# Redesigning a nanobody against a MerR-type protein

The target is an HTH merR-type domain-containing protein from unclassified Candidatus Dependentiae.

Target sequence, possibly a single domain: MAQWLIKEISDLTKVSVRMLHHYDKLGLLKPSVRASNNYRYYSEQDLAKLQQIIALKFFGFGLGQIKNILQKN

Starting nanobody, numbered sequentially along the chain: QVQLQESGGGLVQAGGSLRLSCAKSGRADSIIAVGWFRQAPGKEREFVAAIYLGTDTTNYADSVKGRFTILRDKGMNTAYLQMNSLEPEDTAVYYCAAVVIDSSRGRQRFFWGQGTQVTVSS

A model of the two together, with the target as the first chain:
Amino acid sequence: MAQWLIKEISDLTKVSVRMLHHYDKLGLLKPSVRASNNYRYYSEQDLAKLQQIIALKFFGFGLGQIKNILQKN
Amino acid sequence: QVQLQESGGGLVQAGGSLRLSCAKSGRADSIIAVGWFRQAPGKEREFVAAIYLGTDTTNYADSVKGRFTILRDKGMNTAYLQMNSLEPEDTAVYYCAAVVIDSSRGRQRFFWGQGTQVTVSS
């Protein structure tokens, strides 16, 4: 299965590393995979969630609203 | 494939009201949100209103809060924008947009209508 370090998913999605750290601190999106080398990776499910975040931000939803929306899943 | 068709635009006096409709058709993936954008002559397209279809959570641009209401009809696959207290600055082409998450890849796809003209005269 595909997995991404923070820089890799940042490049793929054009969401900055700073913003991804912010999402992590907010509990909105966390890298959900811990590898044997103790690095943390974003999973395919994390990428799907990030794409939903991008889409909802496009429609002007605030991050708090988005967090509530995604937690119902 | 999602197809969107706007209707309900027209000429209206300042202070008046219009209701725009956005009919969704075609073989659709799961639509997660629908919204309205507008573009005035010489300006960039700007966000107006959106609704998340899972919970009917809404969001509005500050310029339209309290005057516009986004609604939807589950059974008819139609979204609406009720526009009250219209002002000349609301004159624009209004576009319906929908976002779908492609379930096979978790990627967003955006679909746009052709637009409907709203003209508000004093």
């Amino acid at each position: 299965m595909a997995q991404w370090l923070i820089k890799e998913i940042s490049d793929l999605t054009k969401v900055s590393v700073r913003m991804l750290h912010h999402y992590d601190k907010l509990g909105l999106l966390k890298p959900s995979v811990r590898a044997s080398n103790n690095y943390r990776y974003y999973s395919e499910q994390d990428l799907a969630k990030l794409q939903q975040i991008i889409a909802l931000k496009f429609f002007g939803f605030g991050l708090g609203q988005i967090k509530n929306i995604l937690q119902k899943n | 494939q999602v197809q969107l068709q706007e209707s309900g635009g027209g000429l209206v006096q300042a202070g008046g009201s219009l209701r725009l409709s956005c009919a969704k058709s075609g073989r659709a993936d799961s639509i997660i949100a629908v919204g309205w954008f507008r573009q005035a002559p010489g300006k960039e397209r700007e966000f107006v209103a959106a609704i998340y279809l899972g919970t009917d959570t809404t969001n509005y641009a500050d310029s339209v809060k309290g005057r516009f209401t986004i609604l939807r009809d589950k059974g008819m696959n139609t979204a609406y924008l009720q526009m009250n207290s219209l002002e000349p600055e609301d004159t624009a082409v209004y576009y319906c947009a929908a976002v779908v998450i492609d379930s096979s890849r978790g990627r967003q796809r955006f679909f746009w209508g052709q637009g409907t003209q709203v003209t508000v005269s004093s």

All structures and changes in binding described here were computed, and none was measured.

## 1. Binder position 55

The replacement Thr55Gln in CDR2 was predicted to be tolerated, with no clear gain. Threonine had rested against the target's Lys72. The longer glutamine kept that contact, reached Ile69, and hydrogen-bonded to the Ile69 backbone and Asn73. These bonds may merely have replaced bonds to water. The starting sequence remained the working design.

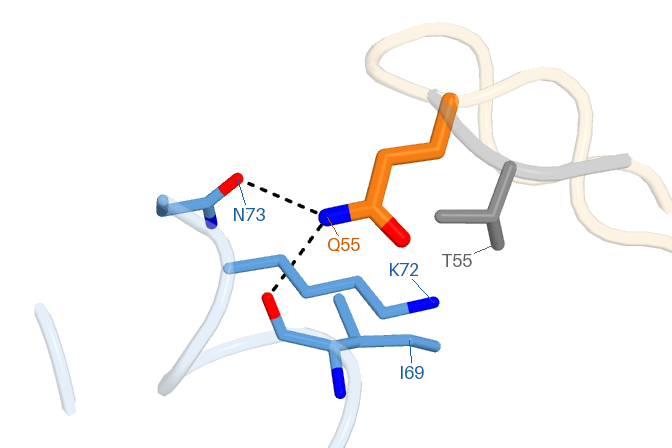
Thr55Gln near target Ile69, Lys72 and Asn73, with the old side chain gray, the new one orange and target residues blue. These views use one predicted model apiece and draw its polar contacts as dashes; a bond that most other predictions lack is treated as absent in the text.

## 2. Binder position 110

For Phe110Glu in CDR3, the predicted effect was neutral. The ring had lain against the target's Ala55 and Phe58, whereas glutamate met only Phe58. Other contacts rearranged, and the binder's Ile32 and Val99 picked up packing on Ala55 and Phe58, respectively, which may have compensated. Phe110 was retained.

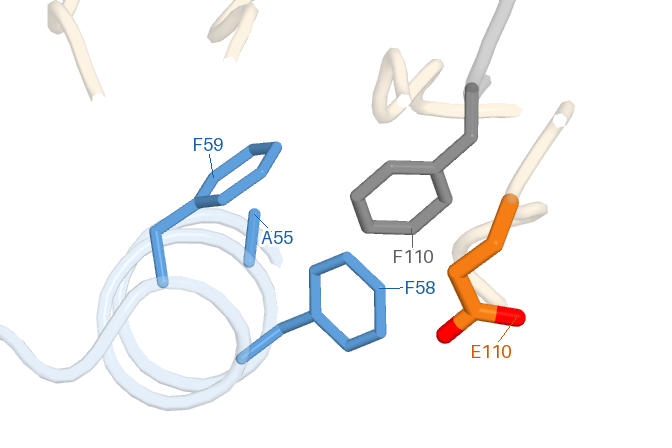
Phe110Glu beside target Ala55, Phe58 and Phe59.

## 3. Binder positions 51 and 57

Together, Ile51Val and Thr57Ile in CDR2 were predicted to be damaging. Position 51 only grazed the target's Phe61 with either side chain. Thr57 had brushed Phe61 and Gln65, and isoleucine instead packed against the target's Ile69. These contacts did not explain the decline, and both replacements were discarded.

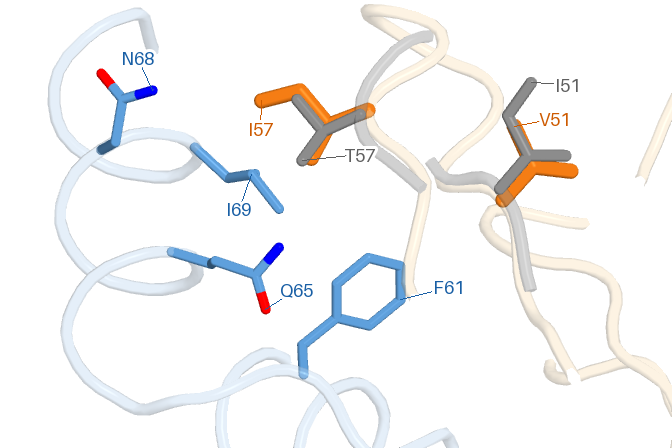
Thr57Ile and Ile51Val with target Phe61, Gln65, Asn68 and Ile69.

## 4. Binder positions 59 and 103

Asn59Ser in CDR2, combined with Ser103Tyr in CDR3, had a positive predicted effect. Asparagine had hydrogen-bonded to the target backbone at Phe59 and Gly60; serine kept the Gly60 bond and the packing on Phe61. Tyr103 reached the target's Ala48, where serine had made no lasting contact.

The binder's Phe47, Thr57 and Phe110 also gained packing on the target's Gly60, Phe61 and Phe59, respectively. A closer fit around the small serine or the added ring could have been responsible. This variant became the working design.

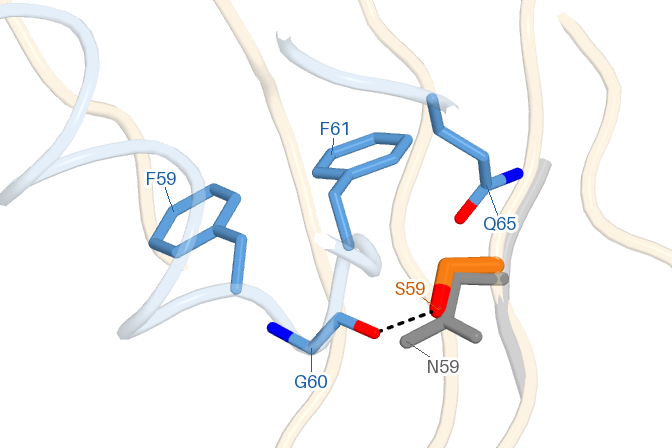
Asn59Ser beside target Phe59, Gly60, Phe61 and Gln65.

## 5. Binder position 107

Arg107Trp in CDR3 left predicted binding essentially unchanged. Both side chains made only glancing contact with the target's Gln51, so the large indole apparently found little surface to cover. The binder's Gln108 also lost its packing on the target's Ala55. Arg107 stayed.

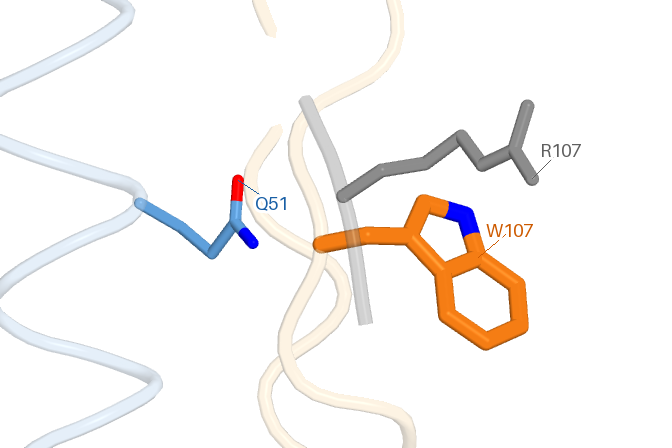
Arg107Trp near target Gln51.

## 6. Binder positions 35 and 106

Pairing Gly35Asn in CDR1 with Gly106Leu in CDR3 was predicted to be severely damaging. Gly35 had lain just within reach of the target's Phe59, and the Gly106 backbone had hydrogen-bonded to Gln51. The variant could not be placed reliably on the target, so its contacts were unknown. Asparagine may have crowded the space beside Phe59, but the pair was rejected without isolating a cause.

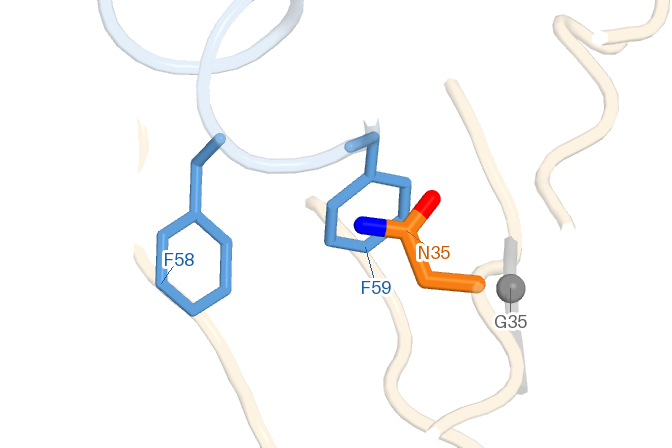
Gly35Asn near target Phe58 and Phe59, with the variant laid onto the earlier design's pose.

## 7. Binder positions 52 and 110

The predicted effect of Tyr52Gly in CDR2 with Phe110Ser in CDR3 was strongly negative. Tyr52 had covered the target's Leu56, Phe61 and Ile69, while glycine scarcely reached the latter two. Serine gave up the packing of Phe110 on Ala55, Phe58 and Phe59, and the binder shifted on the target. Shortening both side chains probably left too much nonpolar surface uncovered. Neither change was kept.

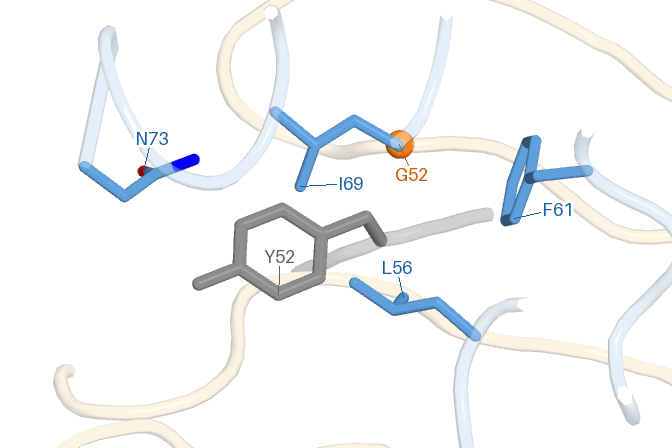
Tyr52Gly with target Leu56, Phe61, Ile69 and Asn73.

## 8. Binder position 59

Ser59Tyr was predicted to be highly damaging. Tyrosine packed against the target's Gly60 and Phe61 but lacked serine's hydrogen bond to the Gly60 backbone. The binder's Phe47 lost contact with Gly60, and its Tyr52 and Thr57 with Phe61, suggesting that the ring held its neighbours away. Serine was retained.

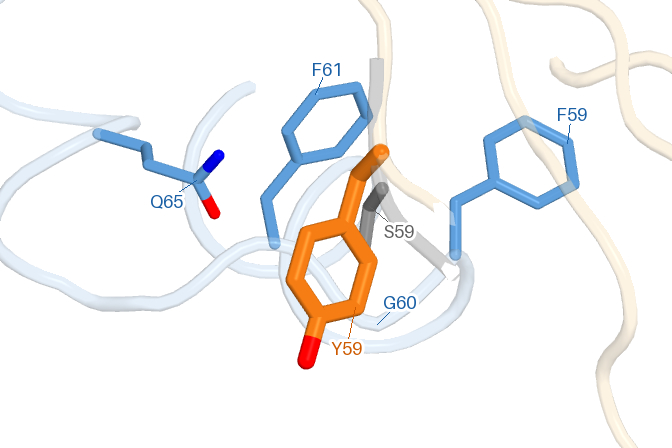
Ser59Tyr beside target Phe59, Gly60, Phe61 and Gln65.

## 9. Binder position 59

Ser59Asp had a strongly negative predicted effect. Aspartate still touched the target's Phe61, but the Gly60 bond disappeared, as did the packing of the binder's Tyr52 and Thr57 on Phe61. A carboxylate cannot donate a hydrogen bond to a backbone carbonyl and is costly to bury, either of which could explain the loss. The working design was unchanged.

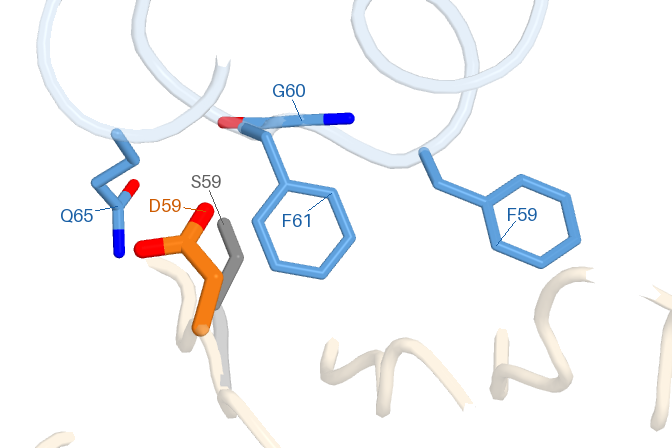
Ser59Asp beside target Phe59, Gly60, Phe61 and Gln65.

## 10. Binder position 108

Gln108Arg in CDR3 was predicted to be advantageous. Arginine preserved glutamine's packing on the target's Ile54 and Ala55 and added a hydrogen bond to Gln51. Its long aliphatic stem and hydrogen-donating tip probably suited this mixed nonpolar and polar stretch of helix. Arg108 entered the working design.

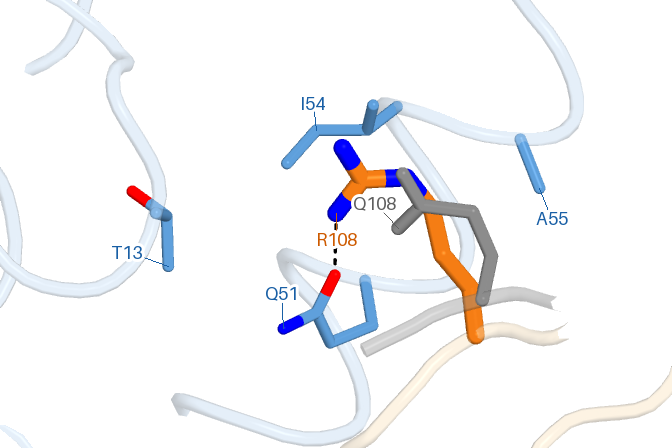
Gln108Arg with target Thr13, Gln51, Ile54 and Ala55.

## 11. Binder positions 32 and 59

Ile32Val in CDR1 with the reversion Ser59Asn gave a negative predicted effect. Valine lost isoleucine's faint contact with the target's Gln52. Asparagine regained its bond to the target's Phe59 backbone, but the binder's Phe47 and Thr57 lost packing on Gly60 and Phe61, and its Thr58 lost a backbone bond to Gln65. This was consistent with serine allowing a closer fit, although Val32 may have contributed. Both replacements were dropped.

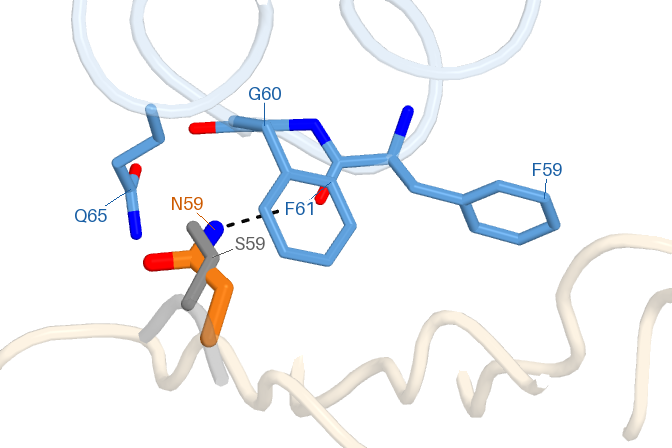
Ser59Asn beside target Phe59, Gly60, Phe61 and Gln65.

## 12. Binder positions 59 and 106

The combination of Ser59Thr and Gly106Ser was predicted to be tolerated, without improvement. Threonine kept the hydrogen bond to the target's Gly60 and packed on Gly60 and Phe61, as might be expected of another small hydroxyl side chain. Ser106 preserved the backbone bond to the target's Gln51 and added contact with Leu47. The working design stood.

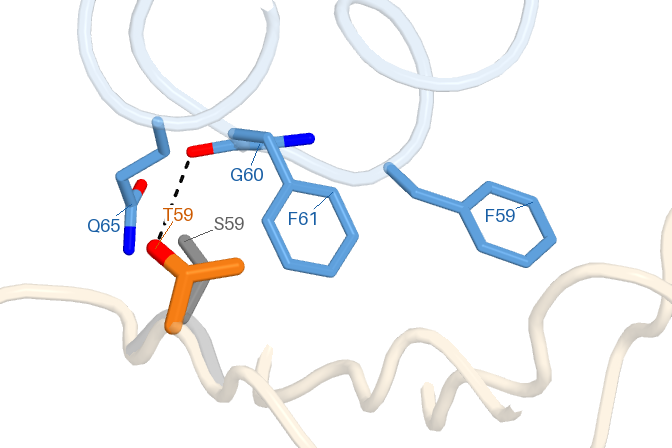
Ser59Thr beside target Phe59, Gly60, Phe61 and Gln65.

## 13. Binder positions 59 and 110

For Ser59Met with Phe110Tyr, the predicted effect was sharply negative. Methionine packed on the target's Gly60 and Phe61 without serine's hydrogen bond. Tyr110 kept the ring contacts with Ala55, Phe58 and Phe59, although the binder's Ala97 lost touch with the target's Phe59. The missing bond echoed variants 8 and 9, making methionine the likelier cause, but the added hydroxyl could not be excluded. Neither was adopted.

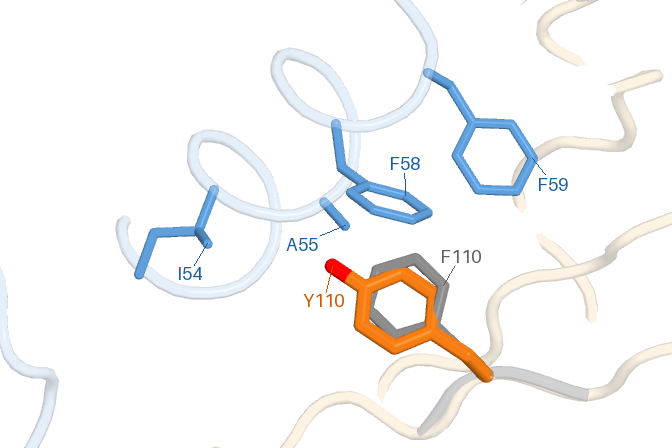
Phe110Tyr with target Ile54, Ala55, Phe58 and Phe59.

## 14. Binder positions 52 and 106

Introducing Tyr52Glu and Gly106Leu together was predicted to be advantageous. Tyrosine had been packing on the target's Phe61 and Ile69; glutamate kept both, reached Leu56 and hydrogen-bonded to Asn73. Leu106 retained the backbone bond to Gln51 and added packing on Glu44 and Leu47, while the binder's Thr57 gained packing on Gln65.

Either replacement could have supplied the benefit, and both joined the working design. The accommodation of leucine here also pointed to Gly35Asn as the likelier problem in variant 6.

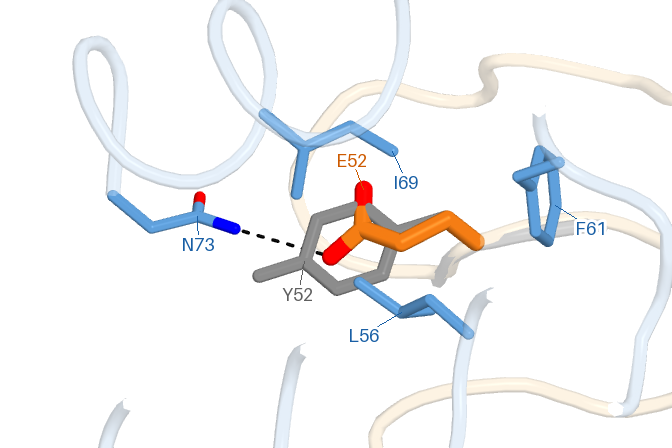
Tyr52Glu with target Leu56, Phe61, Ile69 and Asn73.

## 15. Binder positions 99 and 106

Val99Ser and Leu106Pro, both in CDR3, were jointly predicted to be very damaging. Serine barely reached the target's Ala55 and Phe59, which valine had packed against. Proline touched Leu12 and Leu47 but, lacking an amide hydrogen, lost the backbone bond to Gln51. The binder's Arg108 also lost its Gln51 bond, and Ile101 its packing. New contacts from the binder's Ile32 and Asp102 apparently could not compensate, and the variant was rejected.

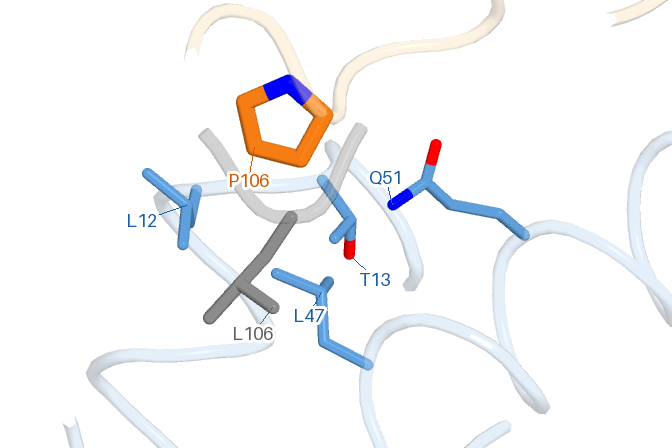
Leu106Pro near target Leu12, Thr13, Leu47 and Gln51, with the old binder laid onto the new pose.

## 16. Binder positions 107 and 108

Arg107Tyr with Arg108Val had a negative predicted effect. Position 107 remained marginal to the target's Gln51. Val108 packed on Gln51 and Ala55 but lost arginine's hydrogen bond and its reach to Ile54. Since position 107 had tolerated tryptophan, these losses were the more probable cause. Both arginines were kept.

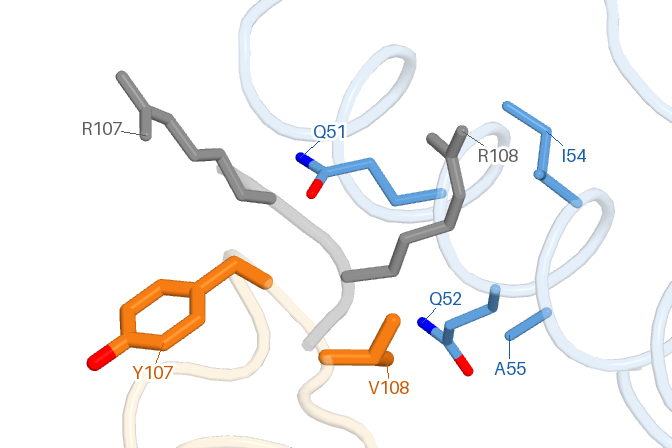
Arg108Val and Arg107Tyr with target Gln51, Gln52, Ile54 and Ala55.

## The final design and what the target favors

The best design was variant 14, carrying Tyr52Glu, Asn59Ser, Ser103Tyr, Gly106Leu and Gln108Arg. Its predicted binding was much better than that of the starting nanobody, and its interface was modelled with confidence.

Final sequence: QVQLQESGGGLVQAGGSLRLSCAKSGRADSIIAVGWFRQAPGKEREFVAAIELGTDTTSYADSVKGRFTILRDKGMNTAYLQMNSLEPEDTAVYYCAAVVIDYSRLRRRFFWGQGTQVTVSS

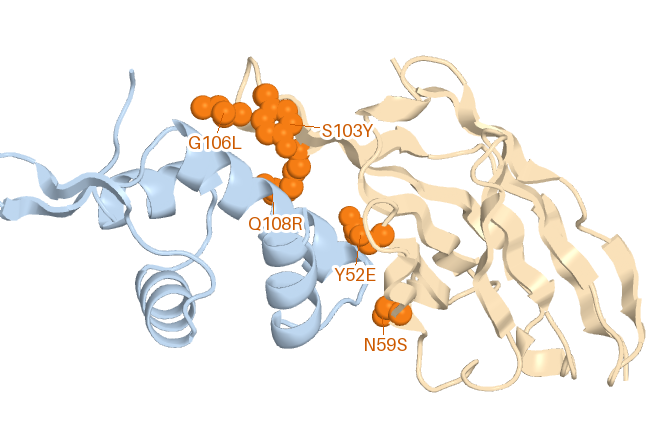
The final complex, with the target pale blue, the binder pale orange and side chains that differ from the start as orange spheres.

The predictions favored a nonpolar cover for the target's Ala55, Phe58 and Phe59, supplied by the binder's Ala33, Phe37, Phe47, Ala50, Ala97, Val99, Phe110 and Trp112. Within it, position 110 had tolerated glutamate in the starting design.

Binder position 59 was best served by a small hydrogen-bond donor, serine or threonine, facing the target's Gly60 backbone. Position 52 suited a side chain long enough to reach the target's Phe61 and Ile69. Along the target helix from Glu44 to Ala55, the predictions favored arginine at binder position 108 and a backbone able to bond to Gln51 at 106. Leu106 and Tyr103 extended the packing there, although each arrived with another replacement.

The predictions argued against tyrosine or aspartate at binder position 59. Less certainly, because the changes came in pairs, they disfavored Met59, Asn35, Gly52 with Ser110, Ser99 with Pro106, and Val108 in the binder.